The target is an adhesin from Sinosporangium.

Target sequence: MKRMALAGLAVGAGLLLTACEFDVNLGASEQEAKTYDLSADVTHLVVEAKVGDVVVNESDRKGVRVTETLQWRSSKPVTERPVDDKKLTLRYTCERAIVSDCGVHYKVEVPRGLNIRVDNGVGTVTLRNLSGEFTVVSGTGDIEGAGITSKRADAESGTGRVDLAFAGAPDEVTIKTGVGDASLRVPDSGYNVEGDSGLGEVTVQIKDDPASPRRLEVTAGTGEVEVLKS

Starting minibinder: FEEFKKEMEELFEEFLKKIKKVKGEGASELLFEVENYQKNAKKLFKKYKDKIDEEKMKKYYKKFRSKFISKLREVLR

The predicted pose of the binder on its target:
């Protein structure tokens, strides 16, 4: 007579949520996240991460917001957020030096123009929309930045890709990677450009102007080097 | 050539052991180990440059590099 029952069709979406259940307890780690709103008048940010990812987002805001995601198996990391002379430092300690089980992921929302330093041991560093000067040093892991209007930037990774994309013409950029690719993208302007790779190809799409006060240096020990226009 | 490949693999395994030991120390310690690895890899290229075709060694090292990155990520997980 009448039609079929419609299949219980649409409910299959629940299977995507069960993907977390395949995180089979391989000596399961513990996790805790906490957010801090720091209204202090801060002009400098230092992030001292050992194991974990670091994300720094600039937006139109007044204070700094820090989200710390702690991961551990045996001992919980102890975090600190000292402020001294308008400098906010994010750092932590783990009980043991061999710390595959202990780390902190940082997500930091910053106001415009903050001076930023990130020292990261293992993990990815992601930068978005920064306008202040910054220095990023990573032991192993990728460094990725986009929407950058900073006038000075320095990024180095021991192993990993370093990829910075500028939305405004910088005055001085230095990018280095030991093992991995290095890529710089800047608005079309006049630059004194140097790209070098010990073992790999070098592609420079912007015109080199040795007289320009805007200096770009991109280096890889082994890997591809690109200096591209936006 | 087989001997060069064996020495490169041994160098990399030693590097992985060192990286694992210092992974929680921060960027400075890891950068130091990467620089030591690269210095020692360069020495191996010099050691074999008169015995093996340089293009062959470079070709091997380019393929080795993707294994390097993949294995390093695995050890640091």
């Amino acid at each position: 007579m009448k039609r079929m029952a419609l299949a219980g069709l649409a409910v299959g979406a629940g299977l995507l949520l069960t993907a977390c259940e395949f995180d089979v307890n391989l000596g399961a780690s513990e996790q805790e996240a906490k957010t801090y709103d720091l209204s202090a008048d801060v002009t400098h940010l230092v992030v001292e991460a050992k194991v974990g990812d670091v994300v720094v987002n600039e937006s139109d805001r007044k204070g700094v917001r820090v989200t710390e995601t702690l991961q551990w198996r045996s001992s919980k990391p102890v975090t600190e957020r000292p402020v001294d002379d308008k400098k906010l430092t994010l750092r932590y300690t783990c009980e043991r030096a061999i710390v595959s089980d202990c780390g902190v992921h940082y997500k930091v929302e910053v106001p415009r123009g903050l001076n930023i330093r990130v020292d990261n041991g293992v993990g990815t560093v992601t930068l978005r929309n920064l306008s202040g000067e910054f220095t990023v040093v990573s032991g192993t892991g990728d460094i990725e930045g986009a929407g950058i209007t900073s006038k000075r930037a320095d990024a180095e990774s021991g192993t990993g890709r370093v990829d910075l994309a500028f939305a405004g013409a910088p005055d001085e950029v230095t990018i280095k990677t030991g093992v991995g690719d290095a890529s710089l993208r800047v608005p079309d302007s006049g630059y004194n450009v140097e790209g070098d790779s010990g073992l790999g190809e070098v592609t420079v799409q912007i015109k080199d102007d040795p007289a320009s006060p805007r200096r770009l240096e991109v280096t890889a020990g082994t890997g591809e080097v690109e200096v591209l226009k936006s | 050539f087989e001997e060069f490949k064996k020495e490169m693999e041994e160098l990399f395994e030693e590097f992985l052991k060192k990286i694992k030991k210092v992974k929680g120390e921060g960027a400075s310690e890891l950068l130091f180990e990467v620089e030591n690895y690269q210095k020692n890899a360069k020495k191996l290229f010099k050691k074999y440059k008169d015995k093996i075709d340089e293009e062959k060694m470079k070709k091997y090292y380019k393929k080795f590099r993707s294994k390097f990155i993949s294995k390093l990520r695995e050890v640091l997980r």

Every complex described here is a computed model, so all binding outcomes are predictions rather than measurements.

## Round 1: K21Y/Y61E/F68V

K21Y/Y61E/F68V is predicted to diminish binding sharply. In the starting binder, Tyr61 rests against target Leu199 and Thr222, Phe68 covers target Thr159 and Val179, and Lys21 has no lasting contact. The variant cannot be placed reliably. Losing two aromatic rings from largely nonpolar contacts is the likely cause, and the starting design remains the current lead.

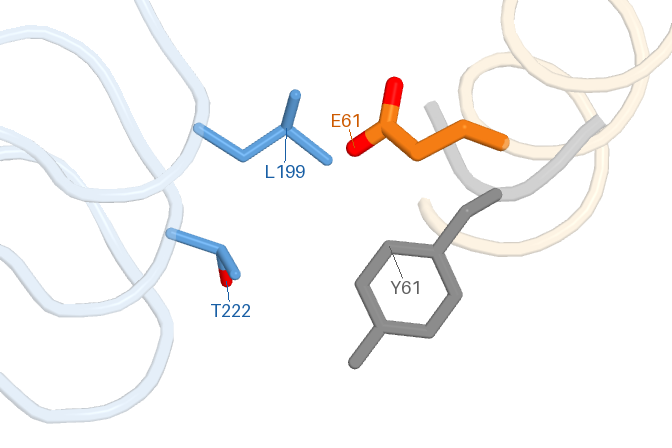
Y61E overlaid on the earlier pose, with the old side chain gray, the new one orange, and target Leu199 and Thr222 blue. The close-ups each come from a single predicted structure, whose polar contacts are dashed; the description keeps to bonds found in a majority of the models.

## Round 2: L31K/R65S

L31K/R65S is expected to reduce affinity greatly. Binder Leu31 lies against target Gly139, while Arg65 runs along target Val179 and forms a salt bridge with target Asp181. No dependable binding mode emerges for the variant. Serine has neither arginine's reach nor its charge, though L31K may share the blame.

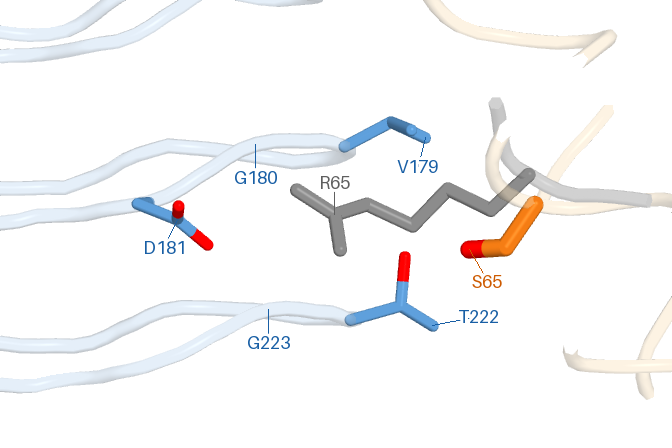
R65S overlaid on the earlier pose, near target Val179 and Asp181.

## Round 3: L30W/L31K

For L30W/L31K, the predicted effect is strongly negative. Both binder leucines meet target Gly139, and Leu30 also reaches target Gly121. Glycines let a helix approach the backbone closely, so a bulky indole or a charge may fit poorly, but the variant's placement is too uncertain to tell.

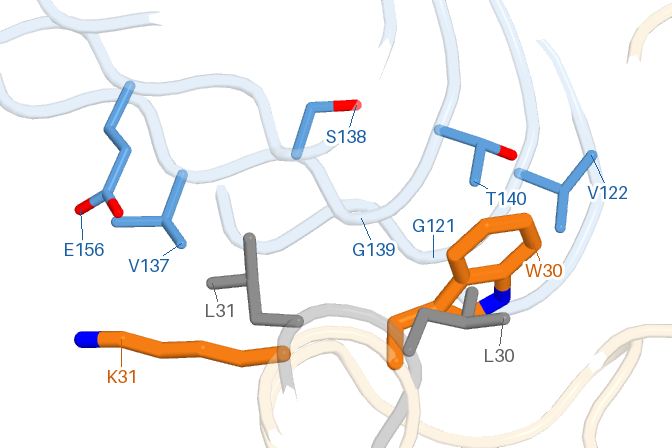
L30W and L31K overlaid on the earlier pose, near target Gly121, Gly139 and Glu156.

## Round 4: R65K/V75A

R65K/V75A is computed to be highly unfavorable, with no convincing docked arrangement. Binder Val75 has no regular target partner, so suspicion falls on Arg65. Lysine keeps the charge but lacks the flat guanidinium group that pairs with target Asp181. V75A could also disturb the binder's own packing.

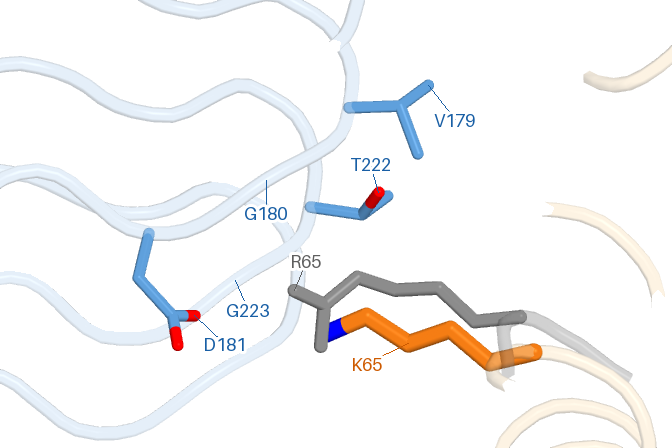
R65K overlaid on the earlier pose, beside target Val179 and Asp181.

## Round 5: E25D/L76A

E25D/L76A is predicted to be severely deleterious. Binder Glu25 sits in a loop without engaging the target, whereas Leu76, at the end of helix 3, leans on target Val122 and Thr140. The variant's pose is unreliable, plausibly because alanine is too short to maintain that hydrophobic contact. The starting design still leads.

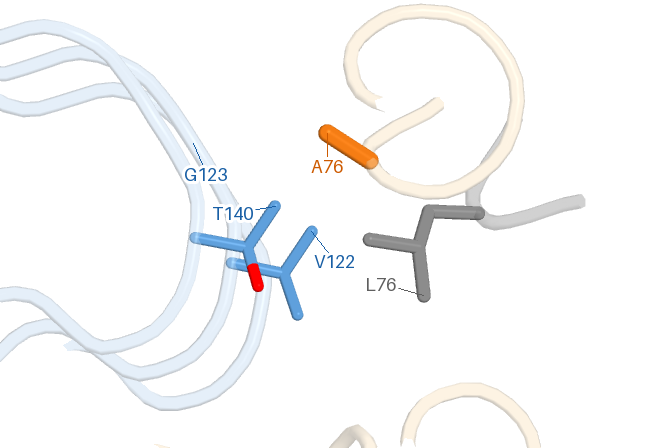
L76A with target Val122, Gly123 and Thr140.

## Round 6: A27V/A41I

A27V/A41I is predicted to boost binding and becomes the current lead. On binder helix 2, Ala27 only skims the surface, while valine settles against target Asp119, Asn120 and Val137. Position 41 goes from no contact to a light brush with target Leu199.

Better filling at 27 seems the likelier benefit, though neither mutation is tested alone. Elsewhere, binder Lys42 gains target Thr222, Gln38 loses a backbone hydrogen bond, and one close pairing of acidic residues gives way to another.

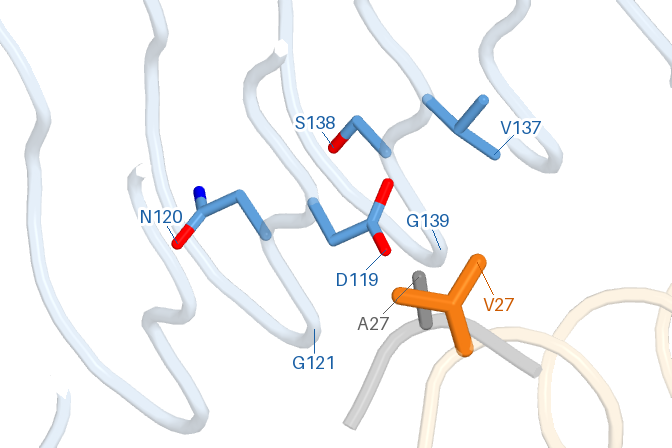
A27V with target Asp119, Asn120 and Val137.

## Round 7: V27A/E54L/M57F

A large drop in affinity is expected for V27A/E54L/M57F, which has no trustworthy pose. It removes the binder valine that meets target Asp119, Asn120 and Val137. Binder Glu54 and Met57 make no consistent target contact, but replacing them could unsettle the helical bundle, so the reversion may be only part of the cause.

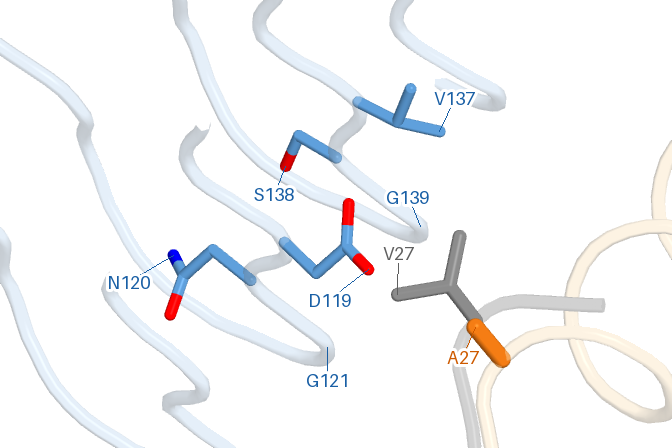
V27A overlaid on the earlier pose, near target Asp119, Asn120 and Val137.

## Round 8: G24D/Q38S

G24D/Q38S is computed to be unfavorable. Binder Gln38 contacts target Gly178 and Gly221, but serine retains only the former, and binder Tyr37 loses target Val179. Loop position 24 merely trades a glancing contact with target Lys50 for one with target Val99. Thinner packing along helix 2 may explain the decline.

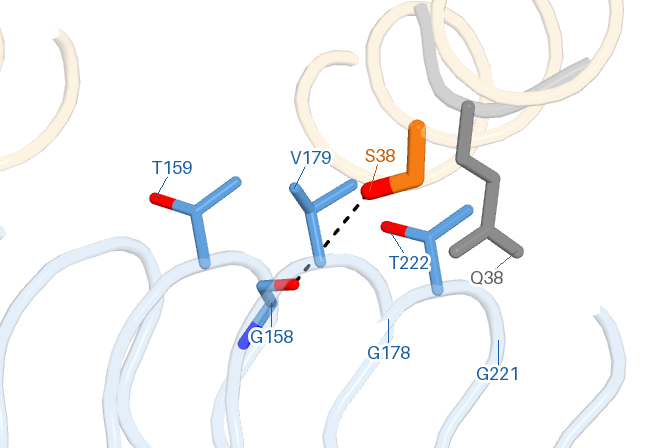
Q38S with target Gly178, Val179 and Gly221.

## Round 9: V27P/L30Q/Q38S

V27P/L30Q/Q38S is expected to enhance affinity, and all three mutations carry forward. Binder Pro27 keeps valine's partners and adds target Ser138; proline is often tolerated near the start of a helix. Gln30 stays against target Gly139 and adds hydrogen bonds that leucine cannot make, to target Thr140 and the backbones of target Gly121 and Thr140.

Binder Ser38 makes only faint contact, while Val34 shifts from target Thr159 toward Gly178 and Val179. Since Q38S also appears in round 8, positions 27 and 30 are the more plausible contributors.

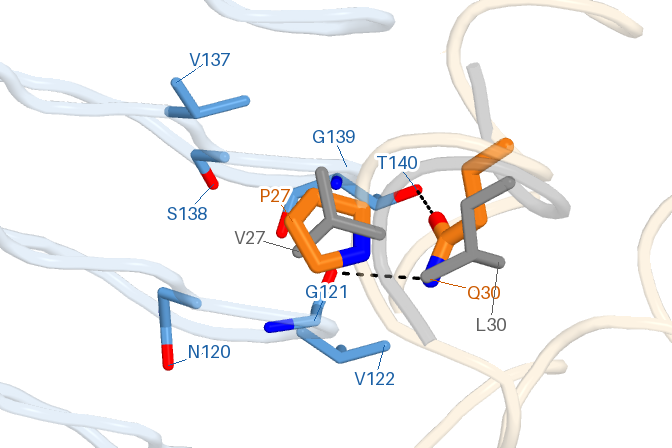
V27P and L30Q with target Asn120, Gly121, Ser138 and Thr140.

## Round 10: P27A/L31K/I69E

The predicted effect of P27A/L31K/I69E is negative. Binder Ala27 gives up target Asp119 and Asn120, and Glu69 abandons isoleucine's contacts with target Thr159 and Val179. Lys31 does form a salt bridge with target Glu156, but apparently that cannot repay the lost packing.

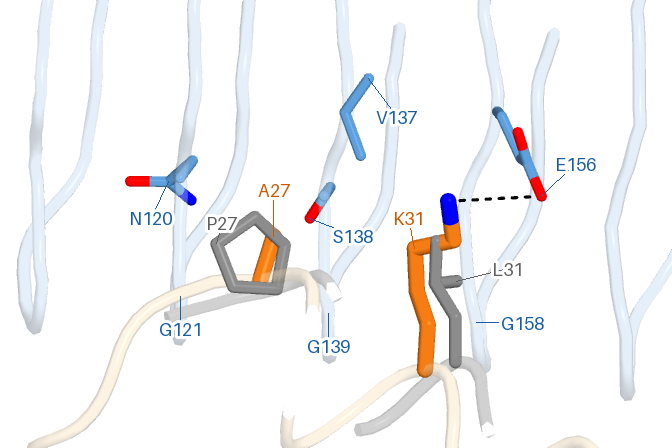
P27A and L31K with target Asn120, Val137 and Glu156.

## Round 11: R65M/F68E

R65M/F68E is predicted to diminish binding. In the current lead, Arg65 pairs with both target Asp181 and Glu224; methionine loses these bridges and only grazes target Val179. Glu68 also forfeits the phenylalanine's hold on target Thr159 and Val179. Binder Lys62 picks up target Glu224, seemingly too little compensation.

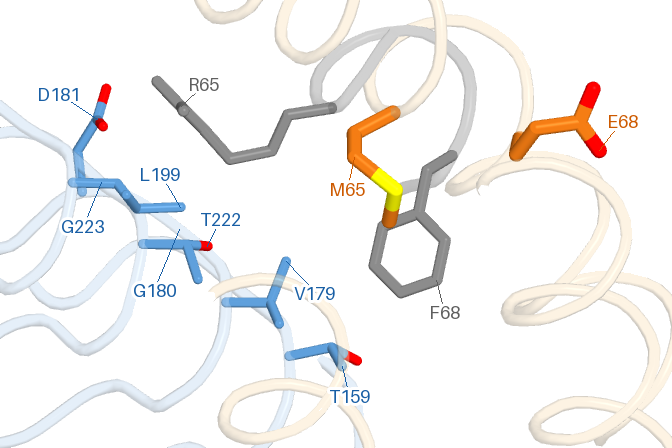
R65M and F68E with target Thr159, Val179 and Asp181.

## Round 12: G24D/V34A

G24D/V34A is computed to be favorable and takes over as the current lead. Binder Ala34 keeps target Gly158 but lets go of target Gly178 and Val179, while Leu31 gains target Ser157. Asp24 now brushes target Lys50 and Val51. The contacts offer no clear explanation, though a smaller residue at 34 might seat the helix more comfortably against these glycine-rich loops.

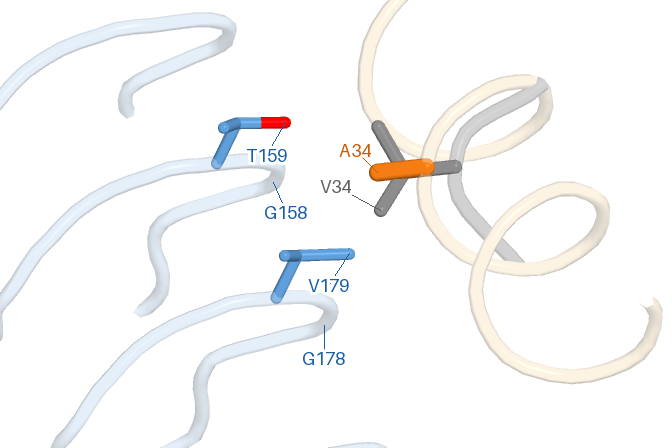
V34A with target Gly158, Gly178 and Val179.

## Round 13: N36V/Y61F/S70E

Reduced affinity is expected from N36V/Y61F/S70E. Binder positions 36 and 70 stay clear of the target before and after, which points to Tyr61. Phenylalanine still touches target Thr222 but loses the hydrogen bond to it, along with the contact to target Leu199. The hydroxyl probably helps position the ring.

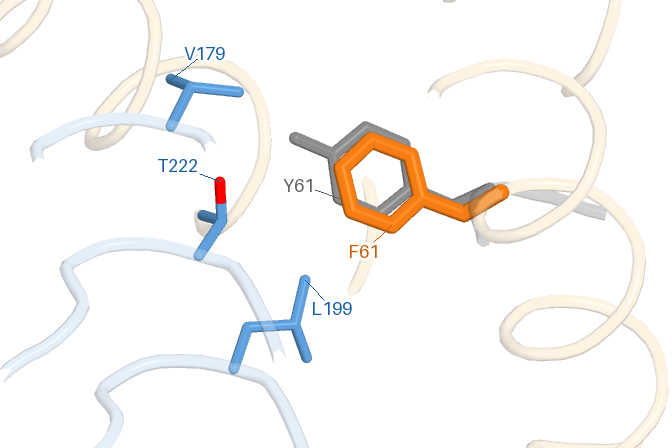
Y61F with target Leu199 and Thr222.

## Round 14: Q30F/A34T

Q30F/A34T is predicted to be strongly deleterious. Binder Phe30 spreads over target Val122, Gly139 and Thr140 but makes none of glutamine's hydrogen bonds. Thr34 touches more of the target loops than alanine does, and Arg65 exchanges its bridge to target Glu224 for a backbone hydrogen bond to target Thr222. Extra contact need not help: the added bulk may crowd the loops and bury unpaired polar groups.

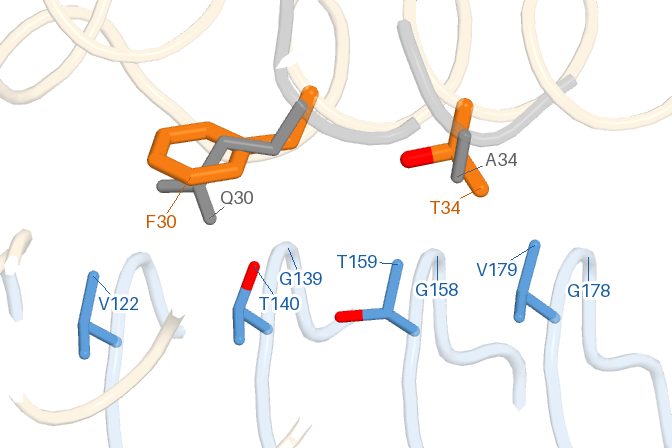
Q30F and A34T with target Val122, Thr140, Gly158 and Val179.

## Round 15: I19L/Q30H

I19L/Q30H is predicted to be beneficial, and both mutations are kept. Binder His30 retains the contact with target Gly139 and a hydrogen bond to target Thr140, though glutamine's backbone bonds disappear. Position 19 only skims target Thr140 either way. The gain may be indirect, as binder Phe15, Leu31 and Lys42 now reach target Thr159, Gly158 and Thr222, respectively.

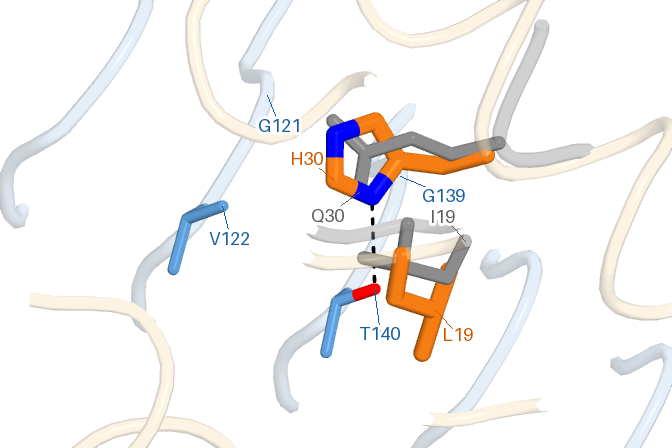
Q30H and I19L with target Gly121, Gly139 and Thr140.

## Round 16: K58F/R65M

With K58F/R65M, the predicted effect is negative. Binder Phe58 settles on target Leu199 and Gly200, where lysine hardly engages, but Tyr61 loses that same leucine. Met65 again sacrifices the bridges to target Asp181 and Glu224, with binder Lys62 taking over only the latter. The parallel with round 11 suggests that losing arginine is the main cost.

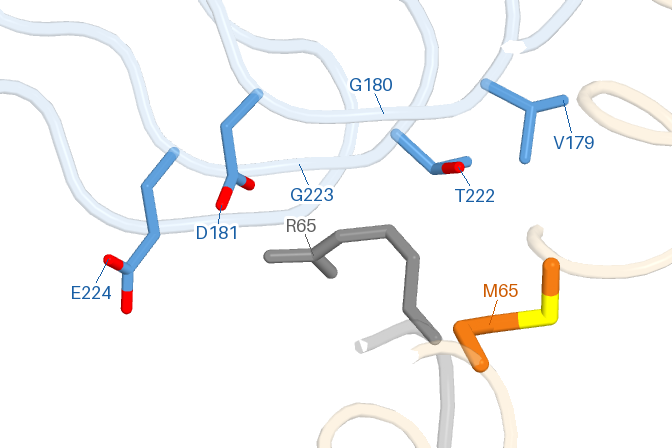
R65M with target Val179, Asp181 and Glu224.

The best design overall is the round 15 lead, predicted to bind far better than the start. It carries I19L/G24D/A27P/L30H/V34A/Q38S/A41I.

Final sequence: FEEFKKEMEELFEEFLKKLKKVKDEGPSEHLFEAENYSKNIKKLFKKYKDKIDEEKMKKYYKKFRSKFISKLREVLR

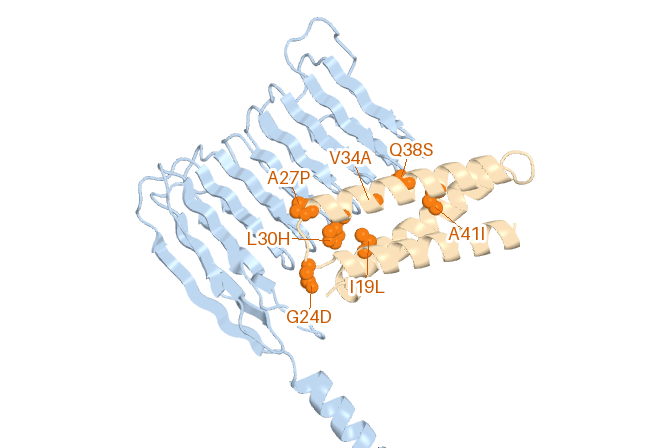
The final complex, with the target pale blue, the binder pale orange, and side chains that differ from the start as orange spheres.

On binder helix 2, the predictions favor a close fit to the target's glycine-rich loops. That means proline or valine at 27 to fill the space by target Asn120 and Val137, histidine or glutamine at 30 to hydrogen bond with target Thr140, and a small alanine at 34 opposite target Gly158. Leu31 covers target Glu156 through Gly158, and Ser38 bonds to the backbone of target Gly178.

On helix 3, they favor larger side chains: tyrosine at 61 for target Leu199 and Thr222, arginine at 65 for target Asp181 and Glu224, and hydrophobic residues at 68, 69, 72 and 76 over target Val179, Thr159, Thr140 and Val122. Binder Arg73 adds a modeled salt bridge to target Asp53.

Because the mutations come in groups, these preferences are inferences. The predictions argue against large aromatics at 30, lysine at 31, extra bulk at 34, acids at 68 or 69, a shortened side chain at 76, and replacing Tyr61 or Arg65.